# Exploring a minibinder against an anti-sigma factor antagonist

The surface this binder covers, on an anti-sigma factor antagonist from Schaedlerella, is a mostly helical patch where phenylalanine, methionine and leucine side chains lie among polar and charged neighbours. The binder is a helical miniprotein of 69 residues.

Target sequence: MAGSWRNKEEGRTMSYIKKIEGDTIVIYEGDQKDFWIQETVGETYMKAFLGGRLKSVYVHDFSDEMLAFVSIGMNLILDFSAVSYMSFSFMRALLSIQQEIEKKDAELKLIRLPEHIYGEFEKTGFSELLDLGV

Starting binder: MKLTKEQLKKLSSKFFSSKSERIDFVTNASDEDFYKLESEVEDFLDEEDLELNIEDVWDQLFFGDDILQ

A model of the two together, with the target as the first chain:
Amino acid sequence: MAGSWRNKEEGRTMSYIKKIEGDTIVIYEGDQKDFWIQETVGETYMKAFLGGRLKSVYVHDFSDEMLAFVSIGMNLILDFSAVSYMSFSFMRALLSIQQEIEKKDAELKLIRLPEHIYGEFEKTGFSELLDLGV
Amino acid sequence: MKLTKEQLKKLSSKFFSSKSERIDFVTNASDEDFYKLESEVEDFLDEEDLELNIEDVWDQLFFGDDILQ
């Protein structure tokens, strides 16, 4: 199916630029700051303030960053207070991170979810599998 | 561009007969299960002559309120 294969590749080739700005990883789509991760690294935890639009195309970069901290046994606290949008694929990536962090006997905690984001966790059943800090 | 309500219901009913079944799939499915689903969804989009981003279809399929019971 040449058409569906080409559409799939076109969707995967949407360009964005990842930059490190101090303690913040920023993803630009065109000239727009679209997604960002501000990291505060403690002794046993890393707290990430997430902001903007958690699009599926950003999942690989996000997961790699989180899993680097998971690999050294750190606890993760993810603050969603500045998140405006989250794709289903991004939500699924959080469950995968939960599974990996449990293997390290560490904890993943999601905090300060906006009401509409919390609603998406409820619709999918992920609210029963993740610590949403409520 | 989105699937219409009728198209979404047609697509969703191929894989899930209830909201509970959809939740069970999301919480238990492997990456291979999702890859297989992706292939089926792409076939559906081709059959309907739709050029939609598959990721937008995921949002409609899994975050939709009114397509399953």

Every structure and binding outcome here comes from computation, not from experiment. Each variant makes one or more swaps in the current lead, the best binder up to that point.

## 1. What does F63L do in the binder's fourth helix?

Predicted binding is improved. The binder's F63 lies against target S87, F88, M91, E120 and T124, and its backbone hydrogen-bonds to target K123. Leucine keeps all of this except T124, which binder V26 picks up as the pose shifts. The smaller hydrophobic side chain may let the binder settle differently. This variant becomes the current lead.

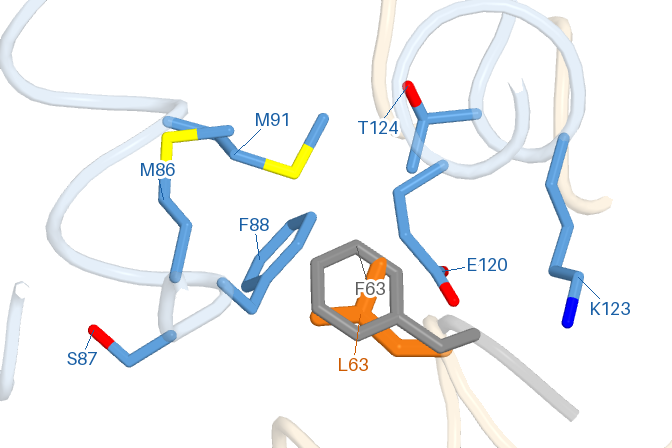
F63L, with the old side chain in gray, the new one in orange and target residues, including F88, M91 and T124, in blue. Here and below, any dashes link polar atoms that lie close in one sampled model; the text goes by what most predictions agree on, which may be fewer bonds.

## 2. How does F34Y play out in the third helix?

The swap improves predicted binding and is carried forward. Either ring rests against target F88 and R92, while binder I23 and V26 lose touch with target T124, and binder T27 with target F126. A ring with a polar tip may suit this border between hydrophobic and charged surface, but no new contact explains the gain.

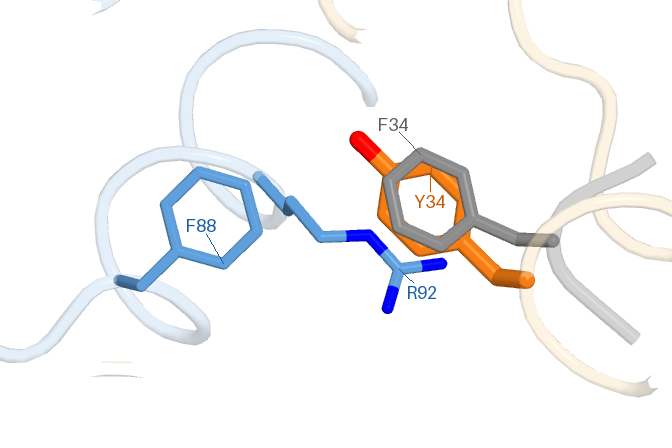
F34Y beside target F88 and R92.

## 3. What happens when F62Y adds a hydroxyl?

Predicted binding is sharply reduced. In the current lead, F62 of the fourth helix sits against target F88; with tyrosine, the binder cannot be placed reliably. The hydroxyl may crowd the site or end up buried without a partner. F62 stays.

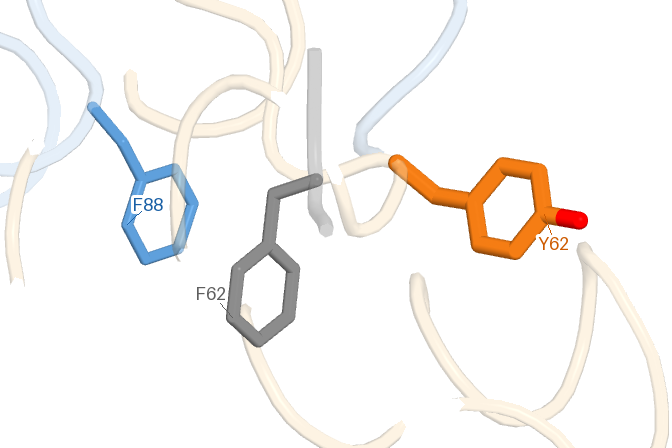
F62Y near target F88, with the variant laid onto the lead's pose.

## 4. How does V26L+Y34K+E55K+F62E fare?

This set greatly reduces predicted binding and yields no dependable pose. Binder V26, Y34 and F62 normally gather around target F88, while binder E55 touches target S56 and hydrogen-bonds to S89. Trading aromatic rings for charges beside F88 is a plausible cause, though no single swap can be blamed.

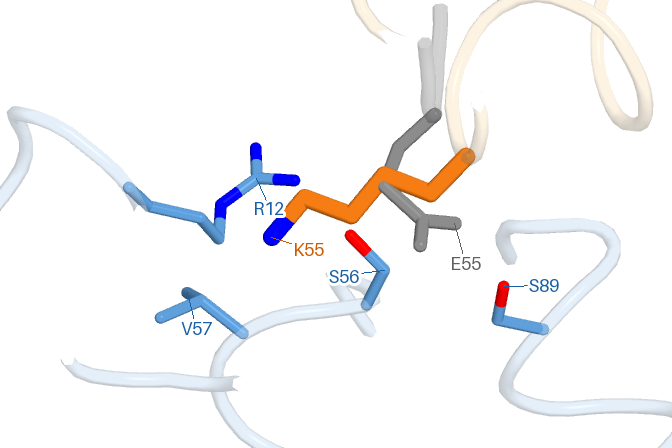
E55K near target S56 and S89, with the variant superimposed on the lead's pose.

## 5. What comes of D59F in the fourth helix?

The result is a large reduction in predicted binding. Binder D59 touches target S87 and hydrogen-bonds to target Y85 and the backbone of F88. A phenylalanine side chain can make neither bond, which may be why no convincing complex emerges.

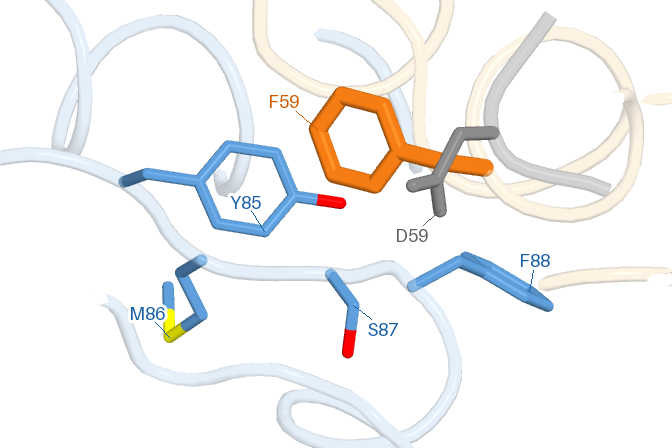
D59F overlaid on the lead's pose, with target Y85, M86, S87 and F88.

## 6. What is the effect of E38V in the third helix?

Predicted binding is strongly reduced. Neither glutamate nor valine has a steady contact with the target here, and the only difference elsewhere is that binder V26 reaches target T124. The contacts do not explain the loss. Valine's low preference for helices or the missing negative charge could contribute.

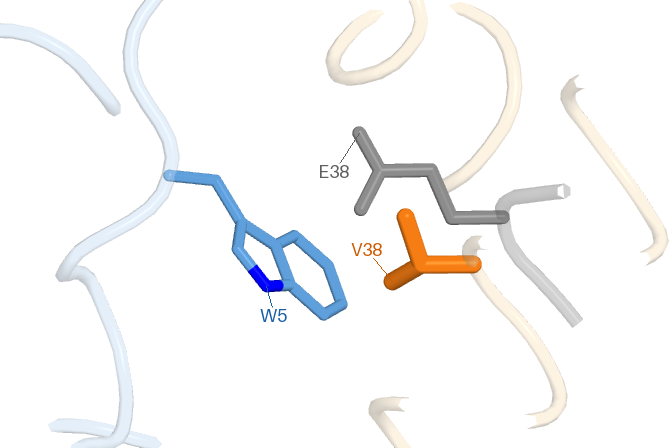
E38V, shown with target W5.

## 7. What follows when D59R reverses a charge?

Predicted binding is reduced, so D59 remains. Arginine touches target Y85, hydrogen-bonds to the backbone of M86 and forms a salt bridge with E120, but gives up aspartate's bonds to Y85 and the F88 backbone. Binder E55 takes over that backbone bond and leaves target S56. The new contacts apparently do not make up for the arrangement that the short aspartate supports.

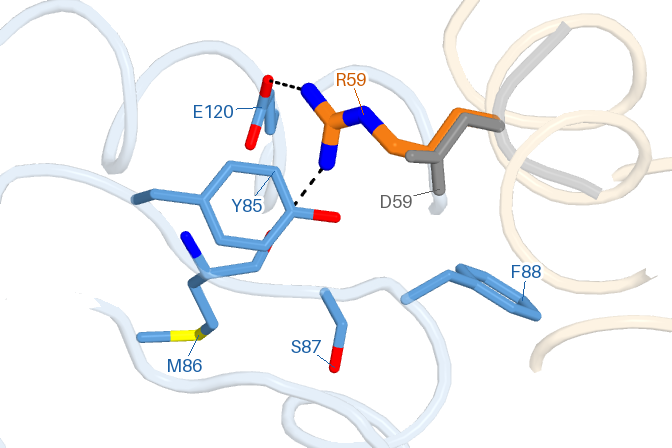
D59R with target Y85, M86, F88 and E120, the old binder laid onto the new pose.

## 8. How does Y34H compare with the current lead?

Histidine reduces predicted binding by a wide margin. Tyrosine at this third-helix position spans target F88 and R92, whereas histidine stays with R92, adding a hydrogen bond but losing F88. Even a new salt bridge from binder D65 to target K123 does not compensate, suggesting that the larger ring's cover of F88 matters.

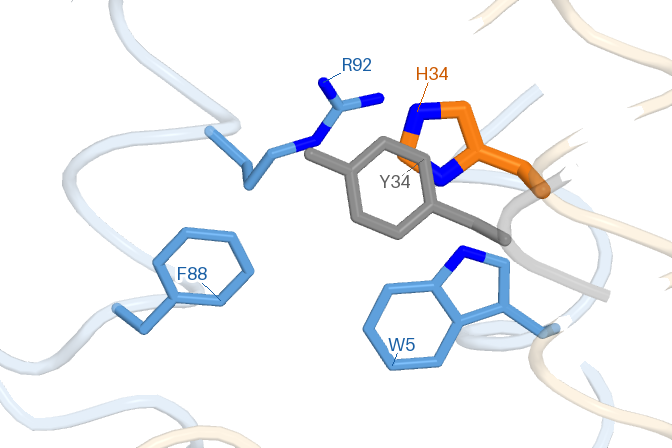
Y34H with target W5, F88 and R92.

## 9. What does an acid do in L63E?

It leaves predicted binding much reduced, with no trustworthy pose. The binder's L63 nestles against target F88 and M91 and also meets E120. Glutamate would bring a charge into a largely hydrophobic spot beside another acid, and both features probably count against it.

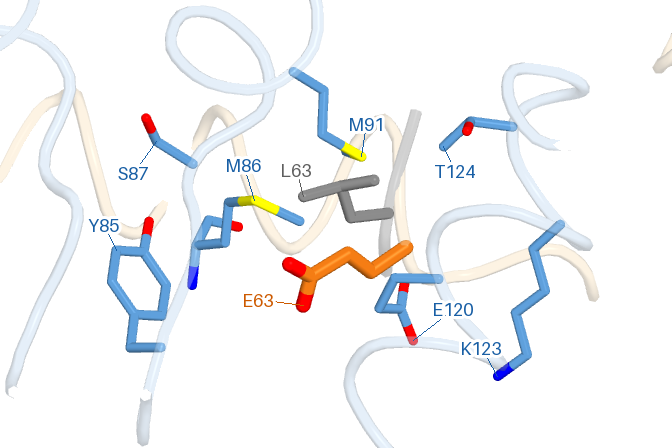
L63E among target residues including M91, E120 and K123.

## 10. Where does V26T+Y34H+F62N+D66P take the design?

Predicted binding is heavily reduced, and the binder's placement becomes uncertain. Binder positions 26, 34 and 62 all contact target F88 in the current lead, and all become more polar. Proline also constrains a loop position that only grazed target K123. Y34H is costly alone, so the share of the other swaps is unknown.

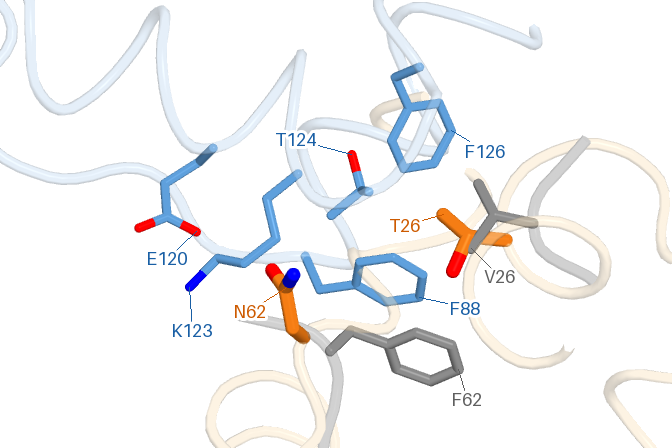
V26T and F62N laid onto the lead's pose, near target F88, T124 and F126.

## 11. What does D31G+Y34F+D59E+D66E change?

Together these swaps reduce predicted binding severely, leaving no reliable complex to inspect. In the current lead, D31 and D66 only brush target R92 and K123, respectively. Glycine may loosen the third helix, Y34F undoes an earlier gain, and a longer acid at 59 may misalign the bonds to target Y85 and F88. These possibilities cannot be separated here.

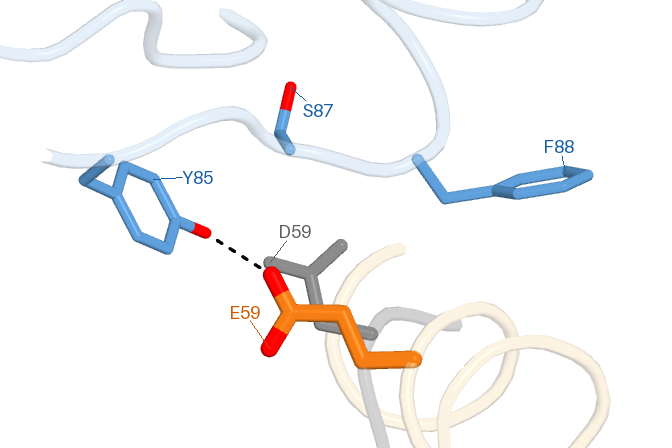
D59E beside target Y85, S87 and F88.

## 12. What difference does an extra carbon make in V41I?

Predicted binding is improved, and I41 joins the current lead. Neither side chain at this third-helix position contacts the target steadily. In the second helix, however, binder V26 gains target T124, and binder T27 moves from target G125 to E128. The benefit looks indirect, perhaps arising from the binder's own packing.

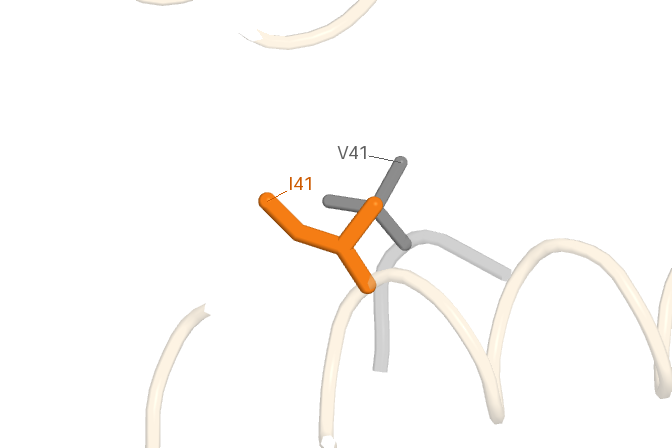
V41I, with no target residue close enough to be drawn.

## 13. How does I23L+V26I+L63I+D66S turn out?

A steep reduction in predicted binding follows. The pose shifts: binder L23 adds target L129, binder I26 loses target T124, and binder S66 has no steady partner. Binder I63 gains T124 but loses target S87 and the backbone bond to K123, while binder E55 loses its bond to target S89.

Keeping side chains hydrophobic while changing their shape may disturb the fit, though no swap is tested alone.

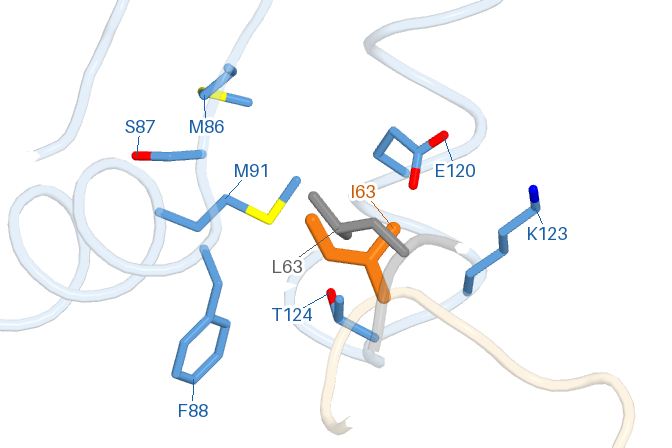
L63I with target S87, F88, M91, E120, K123 and T124.

## 14. What about the shorter acid in L63D?

Predicted binding is drastically reduced, and the binder finds no well-defined position. Like glutamate, aspartate replaces leucine's hydrophobic surface against target F88 and M91 with a negative charge near E120. That both acids fare so poorly points to their chemistry more than their length.

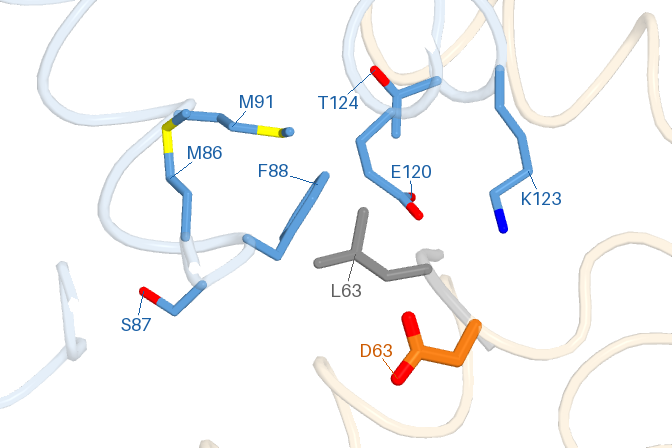
L63D superimposed on the lead's pose, near target F88, M91 and E120.

## 15. What results from E55D+W58L+L63F+G64S?

The combination improves predicted binding, and all four swaps are kept. In the fourth helix, binder D55 preserves the contact with target S56 and the bond to S89. Binder L58 only skims target F88 and S89, where tryptophan leaned on F88, and binder F63 adds target T124 to leucine's contacts.

In the following loop, binder position 64 loses its backbone bond to target K123, but binder D65 forms a salt bridge with that lysine. Binder E38 also pairs with target R92. No swap earns the credit alone: leucine beat phenylalanine at 63 in the first variant, so F63 may suit its new surroundings or simply be carried by the other swaps.

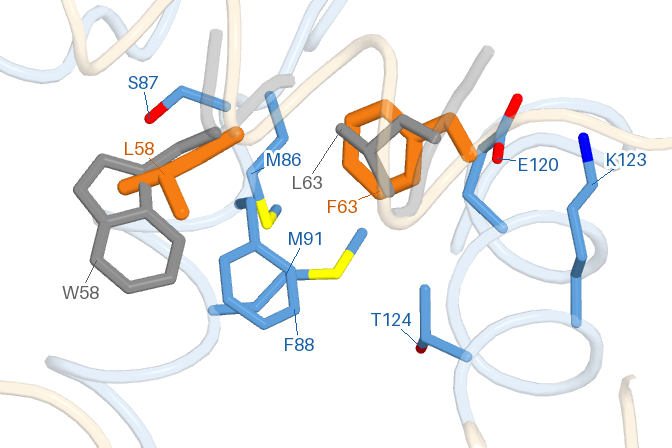
L63F and W58L, with target residues including F88, M91, K123 and T124.

## 16. What does I23K do in the second helix?

Predicted binding is essentially unchanged, so the current lead keeps I23. Lysine retains the contact with target G125 and adds a salt bridge to E128, while binder T27 also reaches G125. A charge pair at the rim of an interface competes with water, which may be why it brings no clear gain.

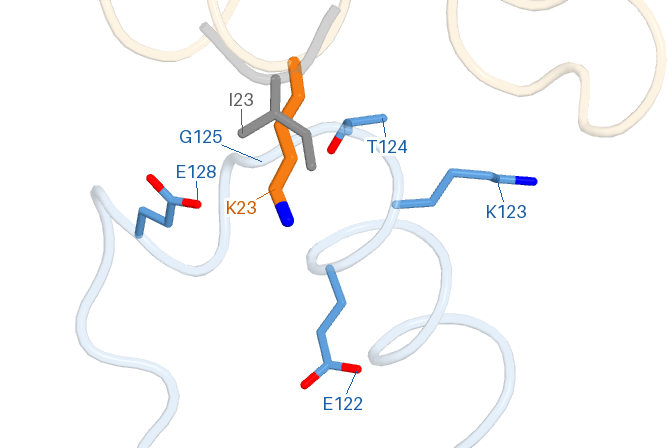
I23K near target G125 and E128.

## 17. How does the binder respond to F62L?

Predicted binding is greatly reduced. Binder F62 lies against target F88, and with leucine there is no credible pose. Since tyrosine also does badly here, the site seems to need both the shape of phenylalanine and its nonpolar tip.

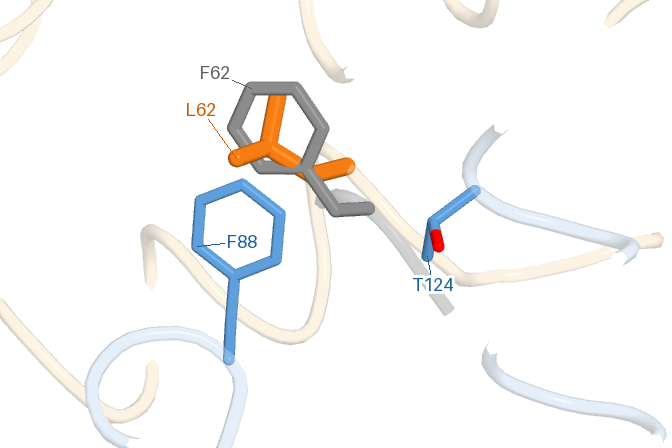
F62L laid onto the lead's pose, beside target F88 and T124.

## The best design overall

Variant 15 is the best design, differing from the start by F34Y+V41I+E55D+W58L+G64S. Its predicted binding is greatly improved over the starting binder's, and its interface is modelled with confidence.

Final binder: MKLTKEQLKKLSSKFFSSKSERIDFVTNASDEDYYKLESEIEDFLDEEDLELNIDDVLDQLFFSDDILQ

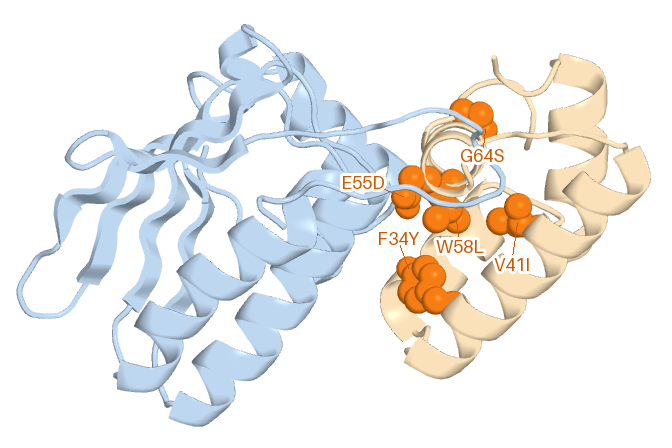
The final complex, with the target in pale blue, the binder in pale orange and side chains that differ from the start as orange spheres.

## What this target wants from a binder

The predictions favor a hydrophobic collar around target F88, built from binder V26, Y34, F62 and F63. They prefer phenylalanine at 62 and tyrosine at 34. Position 63, which also meets target M91, takes leucine or phenylalanine.

Around that core, they favor acids with specific partners. Binder D59 bonds to target Y85 and the F88 backbone, and either acid at binder position 55 bonds to target S89. In the final model, binder E38 and D65 pair with target R92 and K123, respectively. Away from direct contact, isoleucine is preferred to valine at binder position 41.

The predictions argue against acids at binder position 63, tyrosine or leucine at 62, histidine at 34, phenylalanine or arginine at 59, and valine at 38. A new salt bridge alone does not ensure better predicted binding, so preserve the packing around target F88 and the neighbouring hydrogen bonds first.